Fitting a nanobody to a charged helical surface

A helical surface that mixes acidic, basic and nonpolar side chains poses a chemical problem. Charged groups give up water reluctantly and need suitable partners in return, while exposed carbon is best covered by more carbon. Here a nanobody faces such a surface on a bacterial chemoreceptor zinc-binding domain-containing protein. All structures and effects on binding come from a prediction model and are best read as informed guesses, not measurements.

The target sequence is: MWGSAMTLDFALARSKHLDWKRNLRYFLEGRLTLTEAQAISHKDCELGKWLYAEGLKKYRHLSNMSELEQTHVELHAIVRRVMQMKHAGDETGAKQEFSKLGPVSDRIIQLLKDVEQSYEQSRSPQ

The starting nanobody is: QVQLQESGGGLVQPGGSLRLSCAASGRTSGIIVMSWFRQAPGKEREFVATALVGTGLKFYADSVQGRFTVSRDNAKNTVYLQMNSLKPEDTAVYYCAIDALDEDDRLVTYWGQGTQVTVSS

Folding the sequences together gives this model.
Amino acid sequence: MWGSAMTLDFALARSKHLDWKRNLRYFLEGRLTLTEAQAISHKDCELGKWLYAEGLKKYRHLSNMSELEQTHVELHAIVRRVMQMKHAGDETGAKQEFSKLGPVSDRIIQLLKDVEQSYEQSRSPQ
Amino acid sequence: QVQLQESGGGLVQPGGSLRLSCAASGRTSGIIVMSWFRQAPGKEREFVATALVGTGLKFYADSVQGRFTVSRDNAKNTVYLQMNSLKPEDTAVYYCAIDALDEDDRLVTYWGQGTQVTVSS
Repeated sequence: MWGSAMTLDFALARSKHLDWKRNLRYFLEGRLTLTEAQAISHKDCELGKWLYAEGLKKYRHLSNMSELEQTHVELHAIVRRVMQMKHAGDETGAKQEFSKLGPVSDRIIQLLKDVEQSYEQSRSPQ
Repeated sequence: QVQLQESGGGLVQPGGSLRLSCAASGRTSGIIVMSWFRQAPGKEREFVATALVGTGLKFYADSVQGRFTVSRDNAKNTVYLQMNSLKPEDTAVYYCAIDALDEDDRLVTYWGQGTQVTVSS
């Protein structure tokens, strides 16, 4: 029975995102920690795969899910800009673009926590 | 395809103000990020400001923080850069850049042609 997996979804989603963020830094340094698609495509990173296969279908009624999806797309747009600048040899610009990732990533983590709280409260824990 | 048209550049005295506009036309659905960059003679292109469409988060280069404001008008698909307290160091060609999803959900970056801003006595 998979009922308990629903309470773990958001913890796993946060873990997938944090792993991706760590691997992204190494990937941008030239290591093979991600494919290019996993870095630049909001549908091909592990959080994105979960979101479009399951998360939006299960939880779209929760108001924060739309903002989570939008923020996640914006994150990958910034990554694409970082890579464009690095390919052009603009290391200063790439570093400045990279600095934008922290605030956007923090928003994603907070949104995942907020959705989890809303889901747990809707289950009437009493 | 997206086409970008910048306007609002010109000559201004130190301490003055200018407002740049960048209007996006064509296939404008899927616009995600709207940004301003600049390039001074003999220097590399540098980041100025960014507005994220969905979240509304805004980012500024340290050199313009507190003096420049990025904003947008979604109905017109236009991003603005209000530049106050202009300095000679702000003299540059200013470029608009937009990141958008194409029909295959891939991110594509579009660049404008640039508009000249000159700050001198």

Residues are numbered sequentially along each chain, without an antibody numbering scheme. Mutations are always in the nanobody, and each candidate is compared with its parent, the best design up to that point.

The F59N candidate should bind the target far less tightly than the parent. In CDR2, F59 rests against target K100 and P103, and with asparagine the model finds no reliable binding arrangement. A lysine stem and a proline ring offer nonpolar surface that a small amide probably cannot cover. The starting design remains the parent.

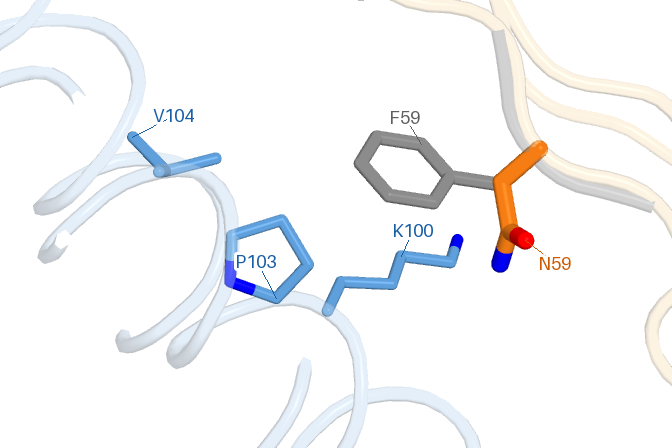
F59N is overlaid on the parent's pose near target K100, P103 and V104, with the old side chain gray, the new one orange and target residues blue. Only one of the repeated predictions is pictured each time, with dashes for its possible hydrogen bonds; some don't hold up in repeat predictions, and the text doesn't count them.

The predicted grip of L57E+T109F is much looser than before. L57 in CDR2 lies against target V104, and T109 in CDR3 hydrogen-bonds to target R80. The candidate has no dependable pose. Putting a charge beside valine could be costly, as could removing arginine's polar partner, but the two effects cannot be separated. Both mutations are dropped.

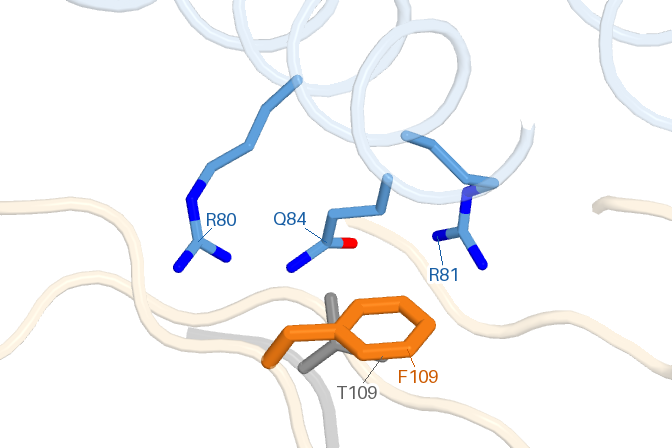
T109F is shown with target R80, R81 and Q84.

Following D104G, the complex is predicted to be more stable. Neither aspartate nor glycine at this CDR3 position touches the target consistently, so contacts do not explain the gain. A change in loop shape or charge is one possibility. D104G enters the parent.

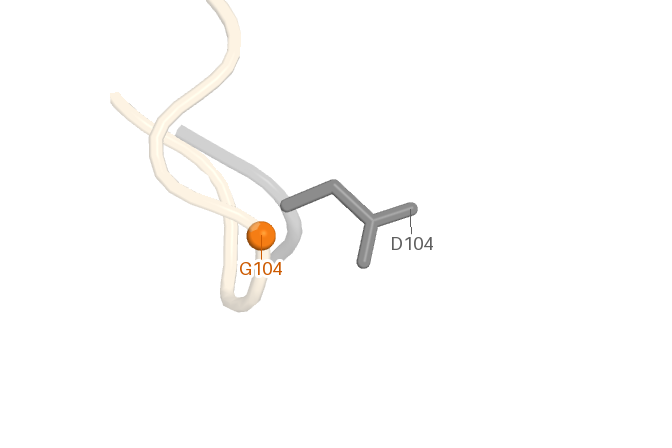
D104G is shown with no target residue close enough to draw.

Of the parent and I32T+L107D, the better predicted binder is the parent, by a wide margin. I32 in CDR1 touches target V73, while L107 in CDR3 covers target A77 and R80. The candidate cannot be placed with confidence. Both mutations make nonpolar contacts more polar, which may outweigh any attraction between aspartate and arginine, though neither can be blamed individually. The parent is retained.

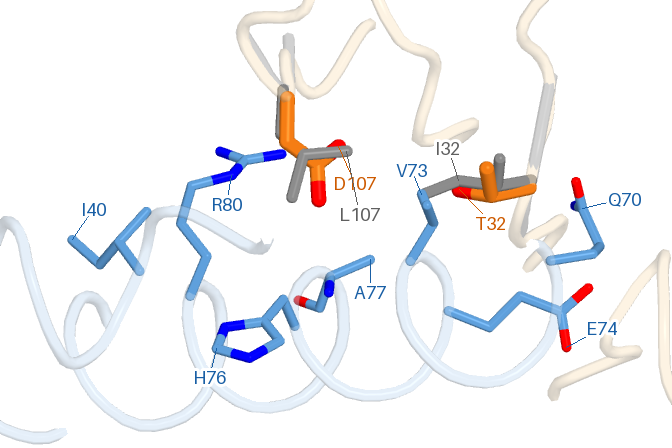
I32T+L107D is shown with target I40, Q70, V73, E74, H76, A77 and R80.

G54D, compared with the parent, is predicted to reduce affinity sharply. The backbone of G54 in CDR2 hydrogen-bonds to target E74, and the aspartate version yields no trustworthy pose. A new carboxylate near target E74 and E67 plausibly suffers repulsion. Glycine stays for the next comparison.

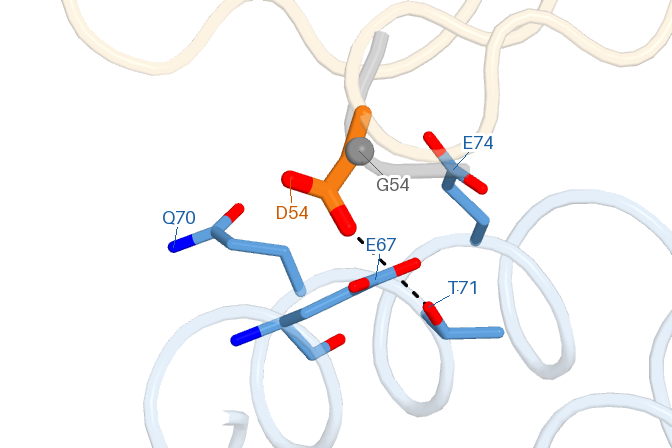
G54D is shown with target E67, Q70, T71 and E74.

The computed binding outcome for L52R is a large loss. L52 in CDR2 sits against target E74, and with arginine the model no longer settles on a pose. Opposite charges may look like a natural match, but the leucine probably fills a snug space where a long, charged side chain fits poorly. The mutation is discarded.

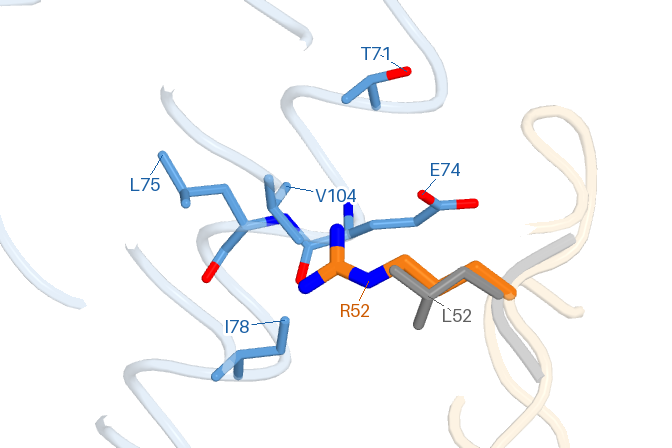
L52R is overlaid on the parent's pose near target T71, E74, L75, I78 and V104.

The G54V candidate should bind far more tightly than the parent. Valine keeps the backbone hydrogen bond to target E74 and adds packing against target Q70 and E74, while nanobody L57 picks up contact with target P103. Set beside the aspartate result, this suggests that the position has room for a small side chain, provided it brings no negative charge. G54V joins D104G in the parent.

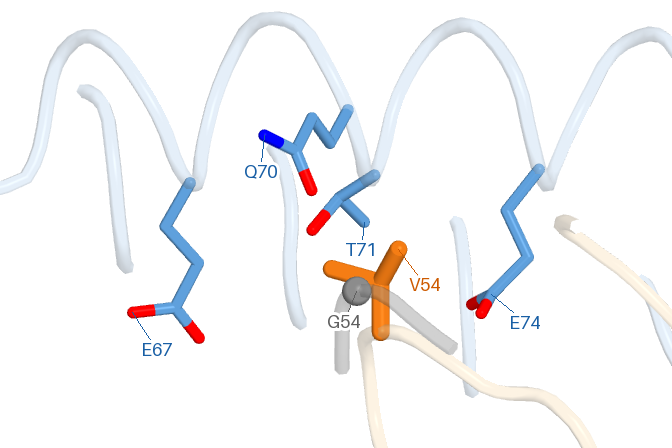
G54V is shown with target E67, Q70, T71 and E74.

With L107W, the modelled grip is about as tight as before. Leucine now covers target V73, H76 and A77. Tryptophan does the same and adds packing and a backbone hydrogen bond with target R80, but nanobody D105 loses its packing against target K43. These changes may offset each other, and the parent keeps leucine.

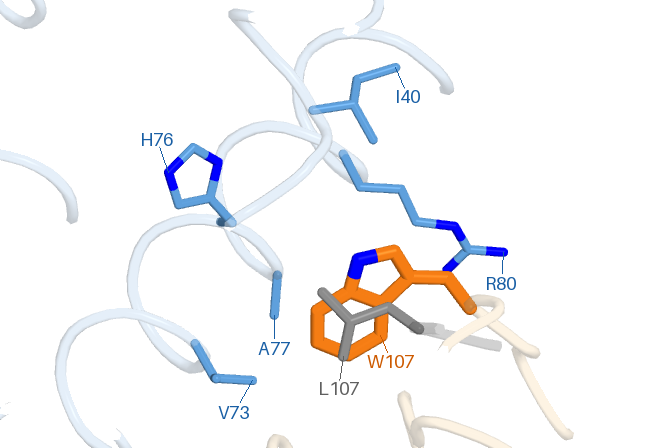
L107W is shown with target I40, V73, H76, A77 and R80.

Following L57I, the complex is expected to be about equally stable. Both isomers lean on target P103, so this contact seems to accept either branching pattern in a nonpolar side chain. The parent is unchanged.

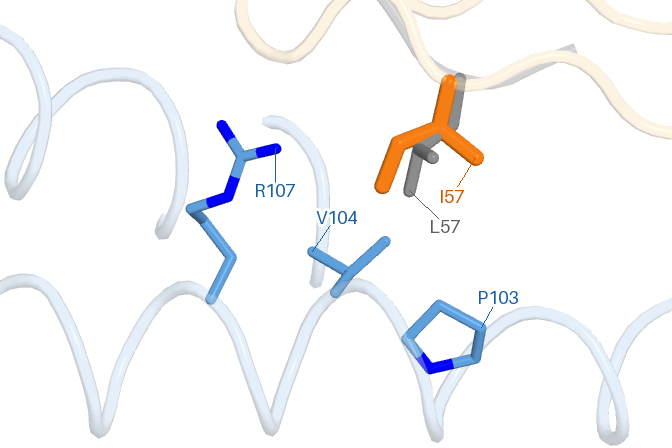
L57I is shown with target P103, V104 and R107.

Between the parent and V54T, neither is clearly the better predicted binder. Threonine retains the packing on target Q70 and the backbone bond to target E74, but trades packing on E74 for hydrogen bonds to both residues. Nanobody L57 also reaches target V104. The new bonds may merely repay the cost of taking a hydroxyl out of water, leaving the shared branched shape as the useful feature. Valine stays.

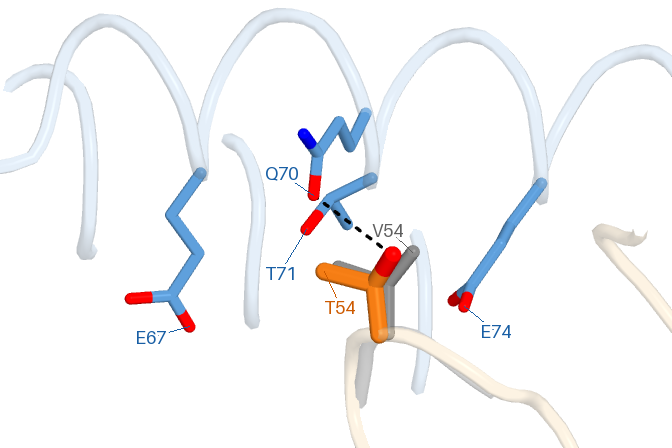
V54T is shown with target E67, Q70, T71 and E74.

T55N is predicted to reduce affinity greatly relative to the parent. T55 in CDR2 nestles against target T71, E74 and R107, and hydrogen-bonds to E74 through both backbone and side chain. Asparagine keeps only hydrogen bonding to E74, without the backbone bond or the packing, although nanobody V54 gains contact with target E67. Polarity alone apparently cannot replace threonine's compact fit, and the mutation is set aside.

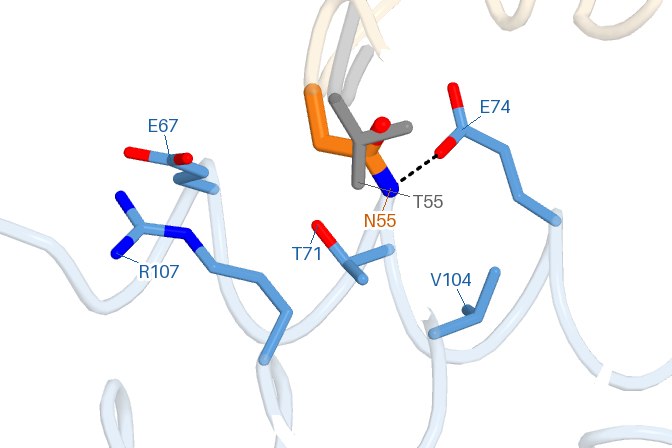
T55N is shown with target E67, T71, E74, V104 and R107.

The predicted binding outcome for V53Y is a wash. This CDR2 position bonds to target E74 through its backbone with either residue, which may explain why such a different side chain is tolerated. The ring adds no contact, and nanobody T55 loses its packing on target T71. The parent keeps V53.

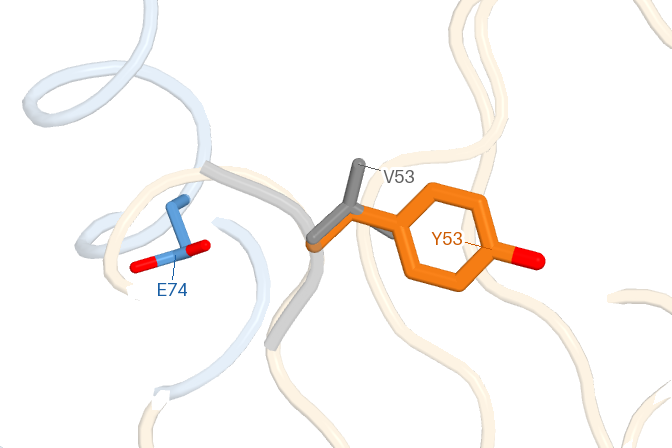
V53Y is shown with target E74.

The G104Y+T109D candidate should bind more tightly than the parent. Where glycine made no steady contact, tyrosine just grazes target K43. At nanobody position 109, a hydrogen bond to target R80 gives way to salt bridges with R80 and R81 and a hydrogen bond to target Q84. Framework F37 loses its packing on target R81. A carboxylate suits the paired arginines and is the likelier source of the gain, but neither mutation is tested alone. Both are carried forward.

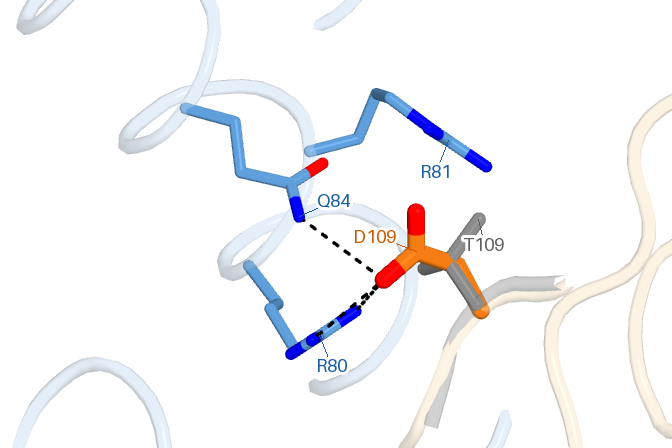
T109D is shown with target R80, R81 and Q84.

The predicted grip of T55Y is far looser than before. Tyrosine preserves the backbone bond to target E74 and the contact with target R107, but gives up threonine's side-chain hydrogen bond and its packing on target T71 and E74. A new contact between nanobody D99 and target A77 does not appear to compensate. Like asparagine, the ring seems unable to reproduce threonine's fit, so T55 stays.

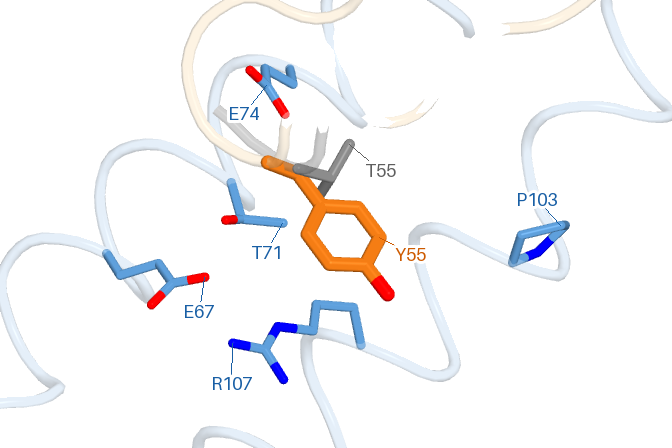
T55Y is shown with target E67, T71, E74, P103 and R107.

Following F59D+D109Q, the modelled complex is much less stable. D59 still touches target K100 and forms a salt bridge with it, but loses phenylalanine's contact with target P103. Q109 only brushes target R81 and Q84, and aspartate's salt bridges are gone. Elsewhere, nanobody S35 gains a hydrogen bond to target R81 and L57 meets target K100, while nanobody F47 and T50 lose K100 and T55 loses target T71. Either mutation could account for the loss, though it agrees with F59N in suggesting a need for nonpolar bulk there. Neither is kept.

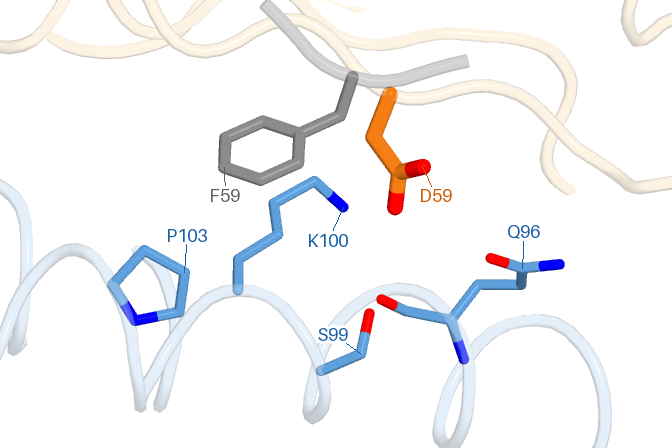
F59D is shown with target Q96, S99, K100 and P103.

The best design overall carries G54V+D104Y+T109D relative to the start. It has a confidently modelled interface and is predicted to bind far better than the starting nanobody.

Its sequence is: QVQLQESGGGLVQPGGSLRLSCAASGRTSGIIVMSWFRQAPGKEREFVATALVVTGLKFYADSVQGRFTVSRDNAKNTVYLQMNSLKPEDTAVYYCAIDALDEYDRLVDYWGQGTQVTVSS

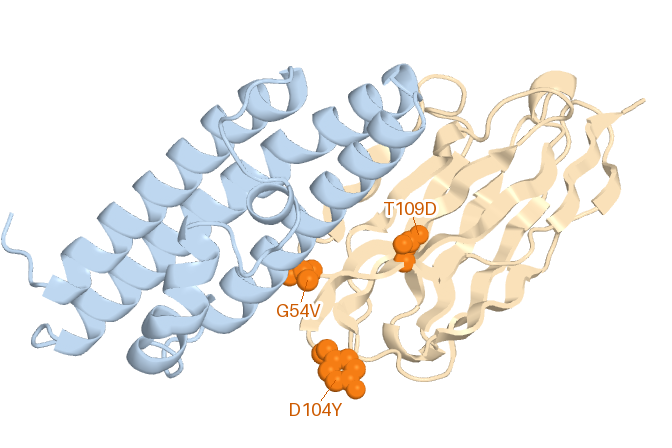
The final complex is shown with the target pale blue, the nanobody pale orange and side chains that differ from the start as orange spheres.

The predictions favor a binder that wraps CDR2 around target E74, with backbone hydrogen bonds from nanobody positions 53 to 55. They favor leucine at 52, a small branched residue such as valine or threonine at 54, and threonine at 55, while 53 tolerates tyrosine. Target K100 and P103 appear to want nonpolar cover from phenylalanine at nanobody position 59 and leucine or isoleucine at 57. The patch around target V73 and A77 is served by nanobody I32, L101 and either leucine or tryptophan at 107.

Negative charge seems best placed at nanobody D99 and D109, facing target R80 and R81, and at D105, facing target K43. The predictions argue against aspartate at nanobody position 54, arginine at 52, and asparagine or tyrosine at 55. They also discourage trading nonpolar packing for a polar group, even when a possible charge partner lies close by.